# Nanobody variants against a bacterial peptidylprolyl isomerase

The target is a peptidylprolyl isomerase from Candidatus Competibacteraceae: MPITVNGVEITAAAIRAEMQHHPAPSREIAEYAAKLALVAKELLLQEANRLGIAGGDGEERIAKLIERELGNSEDKPGQPRAVSQYLAKLLGRATIDGIDLLDADASLAR

The starting nanobody, with both chains numbered sequentially as shown: QVQLQESGGGLVQPGGSLRLSCAASGDTSFINTMGWYRQSPGKQRELVATIISAGFTDHVYSVKGRFTISRENAKNAWYLQMNSLKPEDTGVYYCHATSIFGYESWGQGTQVTVSS

Predicted starting complex, target first:
């Protein structure tokens, strides 16, 4: 079943390629980890595009997005909670099909 | 970009327990998959357990029921609780992480020795 993030497809080929970076004892967990990584990345890219953040490849634009939106979060070690909360916000506004995120929406944010 | 450091290894008798810790530093915001591998003498490094950003865990059959991987959400750290240790669990244990961008990071390893 194709996964879409606000209408943009995450292809089966992209999932297979990403799975090699998220090894797990079972194929089902590795595949789900790959899907979560791709959904998170697509959400962040779409938000960078919406805000007109340009220049560089997608990873660079995501970095600029995070710096712009979260860069003033002083005294937060490592900033994983701020990024997690930001992702949860984007996830809550998104239309995502083809993946069961029931247990993952808050966990993507973590 | 991400630096990983293991701790908690040591010498333990069969049937004993150890808890390994992995501390992550650097650019940790996008870590998606976290895990533990081990390398026994004369063998290739093998996956032991995985925890993903959604909180799901998985363990290889040989350690299922004895080892538990876990993560503390407020810390950049994950753990491997190892119970009912056997001599065949002896090896160097490495923590591992992958970001949503596919970048992998490895720790330096911590020795676990299970011996009478």

Everything reported here, structures and effects alike, was computed by modelling the complex and scoring its interface; none of it was measured.

1. The first variant carried two mutations, D58->F in CDR2 and H96->K in CDR3, and it is predicted to bind far worse than the starting design. D58 had hydrogen-bonded to the target's S26, through both its side chain and its backbone, and lay against P25 and I29. F58 made only slight contact with the target's D103, A104 and D105, and K96 kept only a light touch on H21 and P23. The whole pose shifted. Phenylalanine cannot replace aspartate's side-chain hydrogen bonds, which probably contributed, though the pair was not separated. The starting design remained the running best.

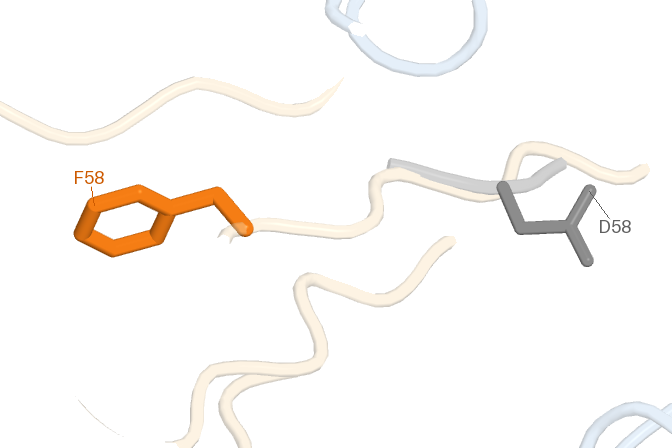
The D58->F mutation, with the old side chain in gray and the new one in orange; no target residue, which would be blue, is close enough to be drawn. In every panel, a dashed line is a polar contact in that particular model; some don't hold up in repeat predictions, and the text doesn't count them.

2. I52->H and H59->K, both in CDR2, came next, and this variant is a far poorer predicted binder. I52 had rested against the target's I29 and A33. H52 kept A33, added H22 and hydrogen-bonded to the backbone of P23, but lost I29. K59 gained contact with the target's Y32, where H59 had only brushed P25. The pose shifted, and N32 lost its hydrogen bond to the backbone of A33. A polar histidine may suit this partly nonpolar spot less well than isoleucine, but K59 could also be responsible. The running best was unchanged.

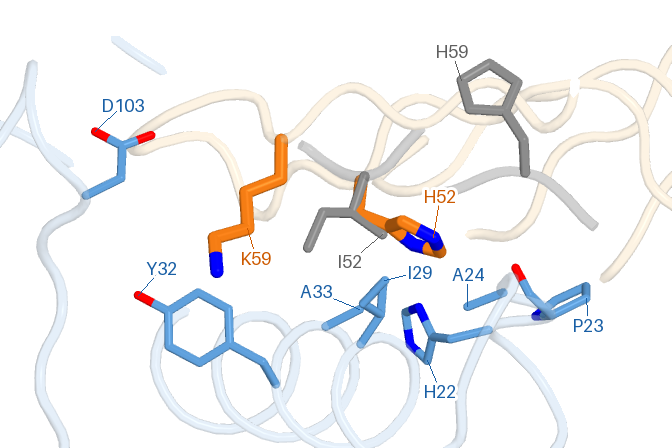
I52->H and H59->K, shown with the target's H22, P23, A24, I29, Y32, A33 and D103.

3. In CDR3, I100->Y was tested alone, and the predicted effect is strongly negative. I100 had sat against the target's A37 and K41, with a backbone hydrogen bond to K41. Y100 kept only A37, and F30 lost its contact with V83. A likely reason is that tyrosine is bulkier and more polar than the isoleucine it replaced. The starting design stayed in place.

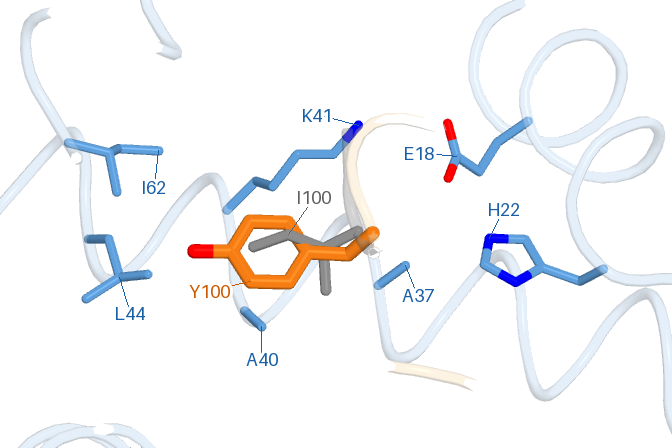
I100->Y, shown with the target's E18, H22, A37, A40, K41, L44 and I62.

4. The next variant paired F30->Y in CDR1 with F56->L in CDR2, and its predicted binding is about level with the running best. F30 had filled a nonpolar patch formed by the target's L44, I62, I66 and V83; Y30 kept only I62. L56 held on to Y32, lost D103 and gained I29 and L102. The pose shifted too. Losses at one position may have been offset at the other, but the contacts cannot settle that. Neither mutation was carried forward.

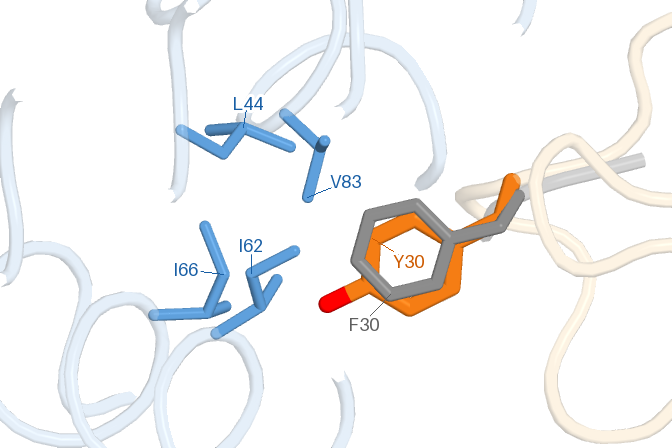
F30->Y, shown with the target's L44, I62, I66 and V83.

5. F101->L, a single change in CDR3, is predicted to bind much more weakly. F101 had lain against the target's K41, E59 and I62, whereas L101 could not be placed reliably, so its contacts are unknown. Leucine is also nonpolar, but it is smaller and lacks the aromatic ring, which may be what this spot misses. F101 stayed.

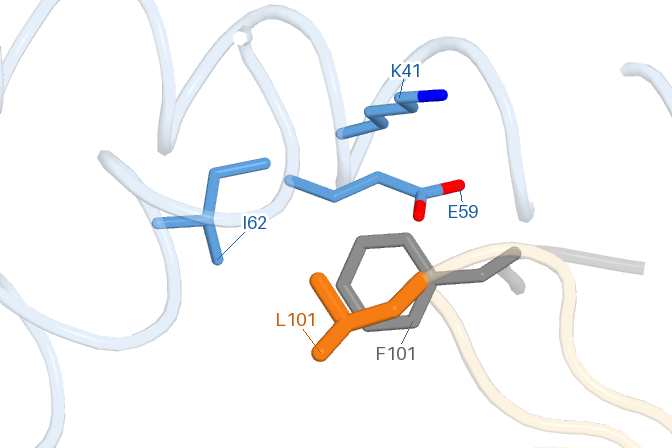
F101->L, shown with the target's K41, E59 and I62.

6. A54->G, in CDR2, is superior by the score. A54 had touched the target's L36 and A104 and made a backbone hydrogen bond to S107; G54 only grazed A106 and S107. On contacts alone this looks like a loss, so they do not explain the gain. G54 was carried forward into the new running best.

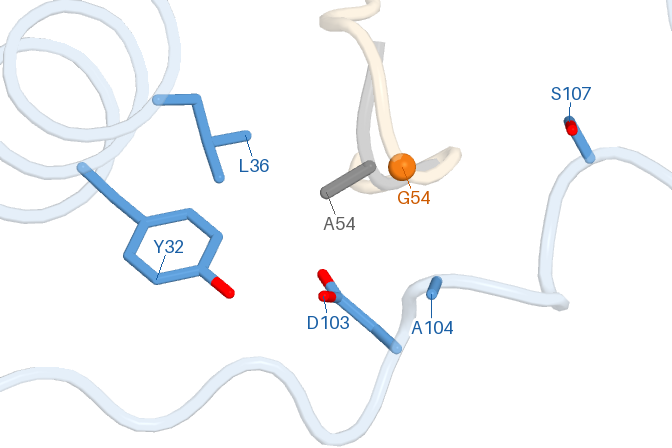
A54->G, shown with the target's Y32, L36, D103, A104 and S107.

7. Two CDR3 mutations, S99->T and Y103->R, were added to that design, and the variant is predicted to bind better. Y103 had hydrogen-bonded to the target's E59 and lain against it; R103 formed a salt bridge with the same residue. T99 still made only light contact, now with E18 as well as H22. Backbone hydrogen bonds from S29 to R81 and from I100 to K41 disappeared. Pairing a positive arginine with a negative glutamate is a plausible source of the gain, though T99 came with it. Both mutations were kept.

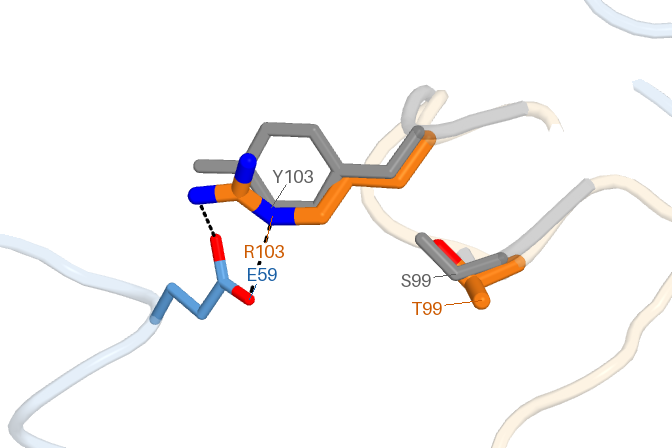
S99->T and Y103->R, shown with the target's E59.

8. T99->Q and F101->R, again in CDR3, make a far poorer predicted binder. R101 formed a salt bridge with the target's E59 but gave up F101's contacts with K41 and I62. Q99 had no lasting contact. Elsewhere, F30 traded I62 for L87, N32 lost A37, and G102 lost its backbone hydrogen bond to H21. The new charge apparently did not make up for the lost aromatic side chain, although Q99 may have played a part. The running best kept T99 and F101.

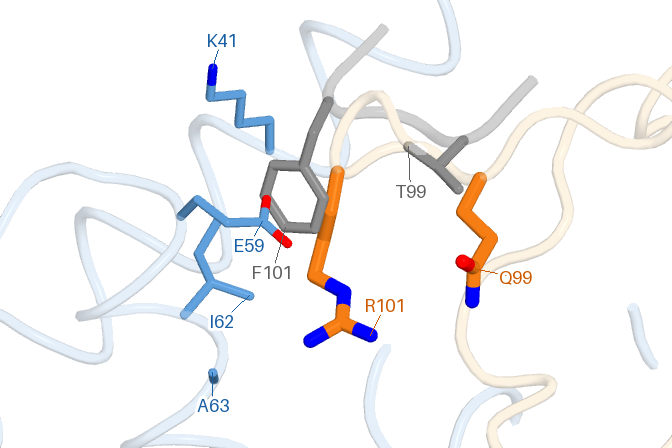
T99->Q and F101->R, shown with the target's K41, E59, I62 and A63.

9. N32->D in CDR1 and S53->G in CDR2 were tried together, and the variant is inferior by the score. N32 had hydrogen-bonded to the target's H22 and to the backbone of A33, while resting against H22 and A37. D32 kept only the hydrogen bond to H22. G53, like S53, made only light contact. Aspartate brings a negative charge where a neutral amide had served, a possible reason for the drop, but the two mutations were not tested apart. Neither was adopted.

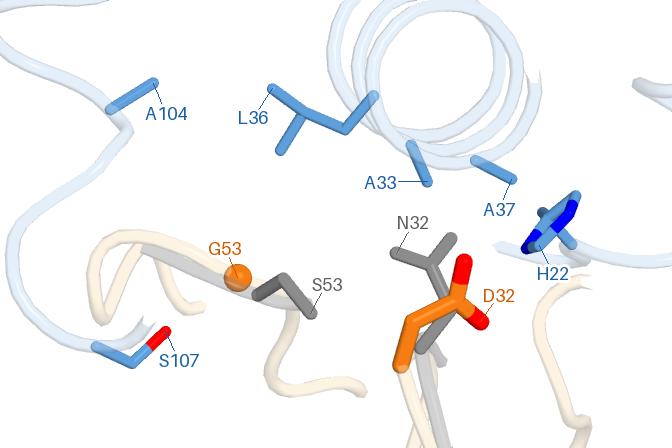
N32->D and S53->G, shown with the target's H22, A33, L36, A37, A104 and S107.

10. T33->S in CDR1 and T98->V in CDR3 gave a variant predicted to bind about as well as the running best. T33 had hydrogen-bonded to the target's H22; S33 touched it only lightly. V98 kept its contact with H22 but lost H21, including the hydrogen bond to its backbone. I100 regained a backbone hydrogen bond to K41, which may have offset some of this. The running best did not change.

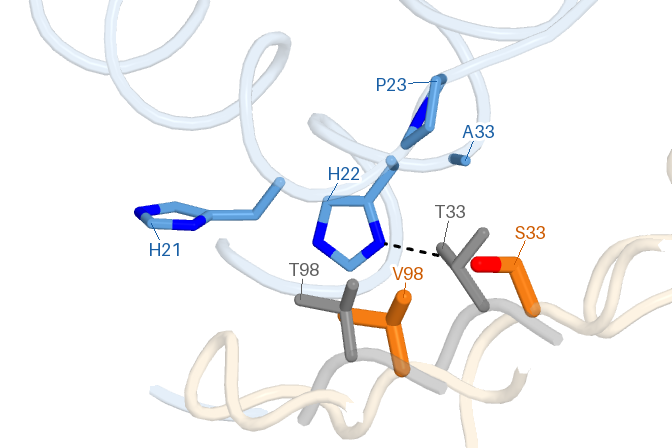
T33->S and T98->V, shown with the target's H21, H22, P23 and A33.

11. S53->K in CDR2 and I100->R in CDR3 are together predicted to bind far worse. I100 had been resting against the target's A37, A40 and K41, while S53 only brushed L36. Neither new side chain could be placed with confidence. Arginine would put a positive charge near the positive K41 and beside two alanines, a poor match on simple chemistry, but K53 may share the blame. Both positions kept their earlier residues.

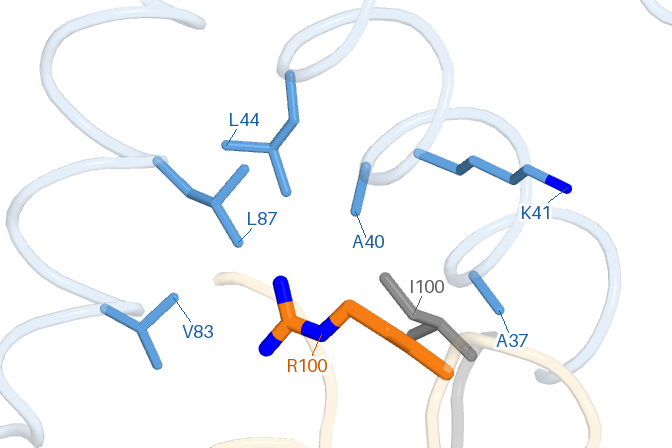
I100->R, shown with the target's A37, A40, K41, L44, V83 and L87.

12. F101->N, on its own, is a much poorer predicted binder. N101 still lay against the target's E59 but lost K41 and I62. Asparagine is small and polar, so it probably cannot fill the place of a large aromatic side chain beside I62. F101 was retained.

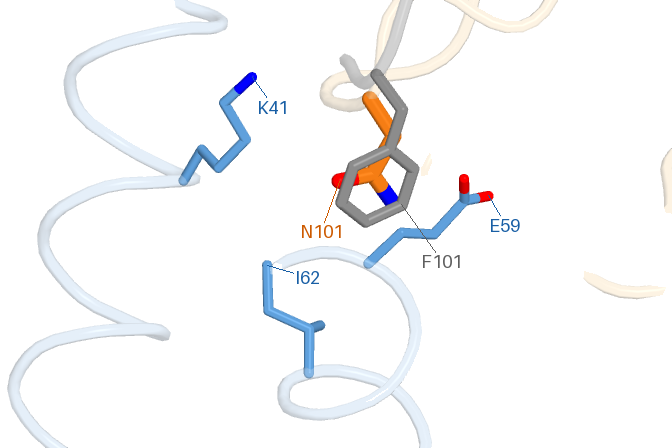
F101->N, shown with the target's K41, E59 and I62.

13. At the same position, F101->D also has a large negative predicted effect. No reliable placement emerged for D101, so its contacts cannot be described. It swaps a nonpolar ring for a negative charge near the negative E59, which would be expected to be unfavorable. The running best still carried F101.

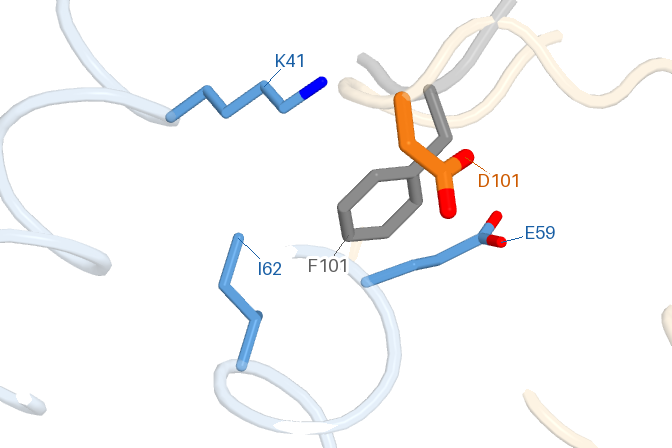
F101->D, shown with the target's K41, E59 and I62.

14. G102->E and E104->H, both in CDR3, are together predicted to bind more tightly. G102 had offered a backbone hydrogen bond to the target's H21. E102 instead lay against E18 and H21 and formed a salt bridge with K41, despite sitting close to the like-charged E18. H104 hydrogen-bonded to H21, where E104 had only skimmed Q20 and H21. I100 also regained its backbone hydrogen bond to K41. The new polar and charged contacts plausibly helped, but credit cannot be divided between the two mutations. Both joined the running best.

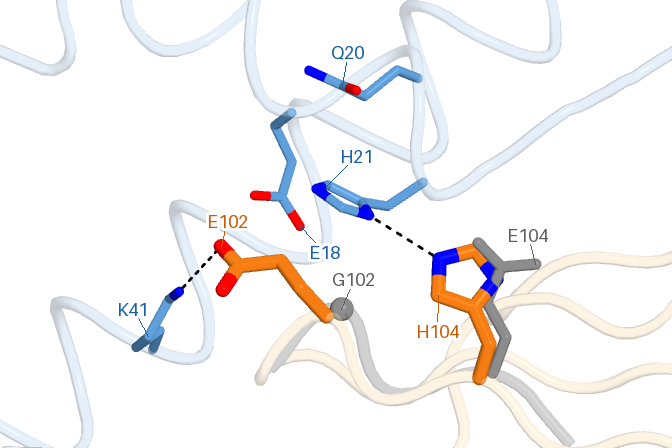
G102->E and E104->H, shown with the target's E18, Q20, H21 and K41.

15. T33->I, in CDR1, is predicted to bind far more weakly. I33 stayed against the target's H22 and added A33, but lost T33's hydrogen bond to H22. Nearby, T50 and T98 lost hydrogen bonds to the backbones of P23 and H21. The missing H22 bond alone seems an insufficient explanation, since S33 also lacked it in a variant that held level; isoleucine's larger, nonpolar side chain may be the problem. T33 stayed.

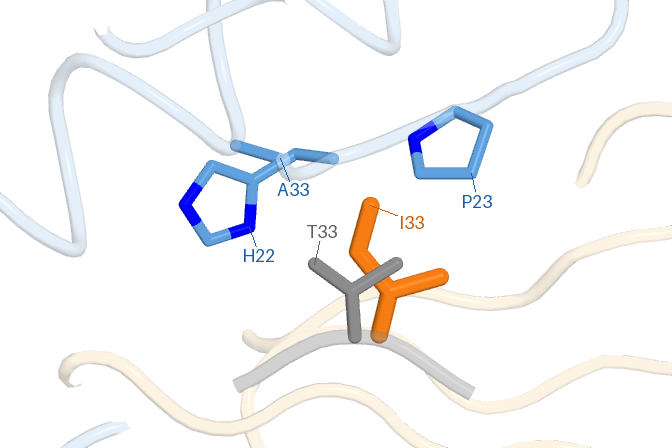
T33->I, shown with the target's H22, P23 and A33.

16. G54->Y, in CDR2, is a far poorer predicted binder. Y54 gained contact with the target's L36, A37 and A40, yet the pose shifted: N32 lost its contacts with H22, and F30 lost L44. The bulk of tyrosine probably forced this rearrangement, costing more than the new contacts returned. G54 remained.

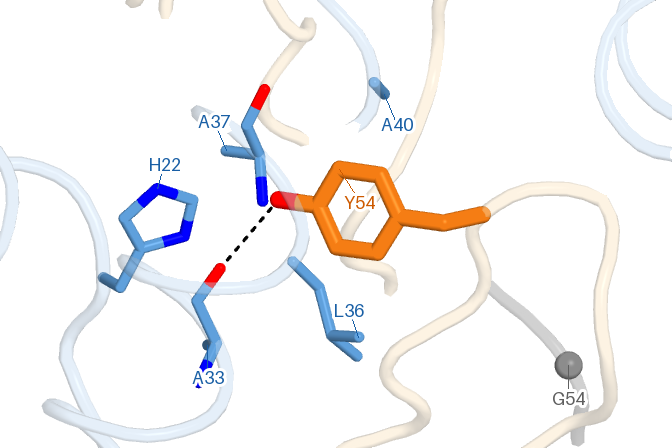
G54->Y, shown with the target's H22, A33, L36, A37 and A40.

17. R103->G, in CDR3, is predicted to bind worse. It removed the salt bridge with the target's E59 and left no lasting contact at this position. T28 and S29 gained backbone hydrogen bonds to R81, evidently without compensating. Because this was a single change, it supports a real contribution from R103 in the model. The running best kept the arginine.

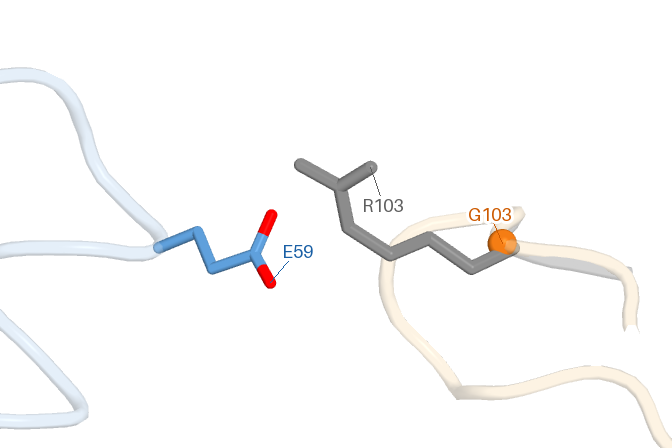
R103->G, shown with the target's E59.

18. R103->I and H104->N, both in CDR3, are together inferior by the score. I103 only skimmed the target's E59, with no salt bridge, and N104 lost H104's contacts with H21. I100 also lost A40. An uncharged side chain cannot pair with E59, which fits the decline, though N104 may have added to it. Neither mutation was carried forward.

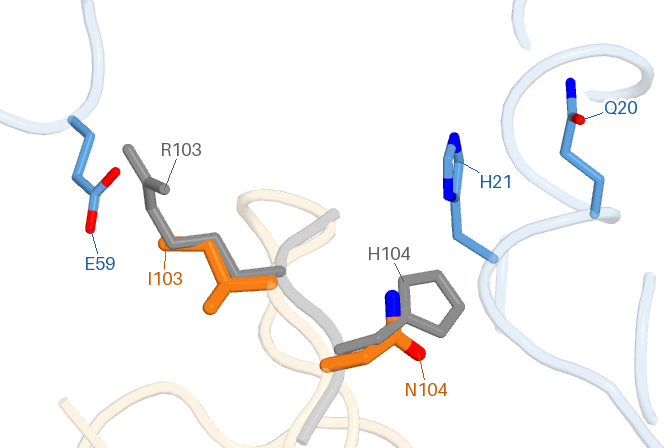
R103->I and H104->N, shown with the target's Q20, H21 and E59.

The overall best is therefore the variant from paragraph 14, which carries A54->G, S99->T, G102->E, Y103->R and E104->H. It is predicted to bind far better than the starting design: QVQLQESGGGLVQPGGSLRLSCAASGDTSFINTMGWYRQSPGKQRELVATIISGGFTDHVYSVKGRFTISRENAKNAWYLQMNSLKPEDTGVYYCHATTIFERHSWGQGTQVTVSS

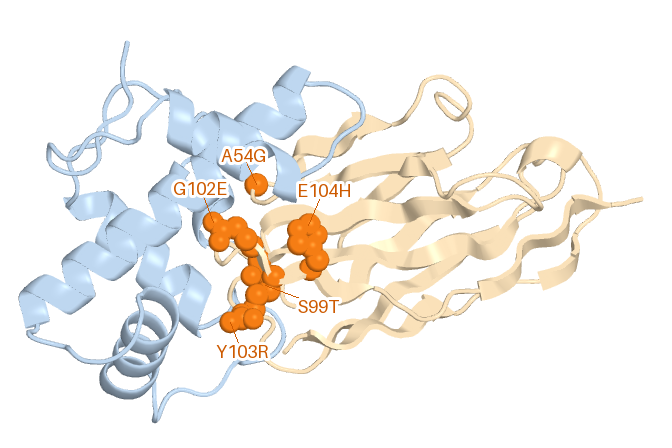
The whole final complex, with the target in pale blue, the nanobody in pale orange and the side chains that differ from the start as orange spheres.

What does this target want from a binder? The predictions favor, most clearly, a large aromatic at binder position 101, against the target's K41, E59 and I62. Leucine, asparagine and aspartate each fared far worse there alone, as did arginine alongside a second mutation. Position 100 favors isoleucine beside A37, A40 and K41; tyrosine was far worse alone, and arginine was far worse in a pair.

Position 103 favors a positive charge facing E59, since removing the arginine alone weakened predicted binding. At 102 and 104, glutamate near K41 and histidine near H21 were favored as a pair, so their separate value is unknown. The benefit of T99 is equally unresolved.

Position 54 favors a very small side chain: glycine beat alanine, and tyrosine disrupted the pose. Position 33 favors a compact polar residue near H22, with threonine kept, serine tolerated in a pair and isoleucine far worse. Paired results suggest, less firmly, keeping N32 near H22 and A33, I52 near I29 and A33, and D58 near S26.

What to avoid, then, is shrinking or charging position 101, adding bulk at 54, and giving up the charge pairing with E59. New contacts alone are a weak guide: Y54 gained several and fared far worse, while G54 lost some and fared better.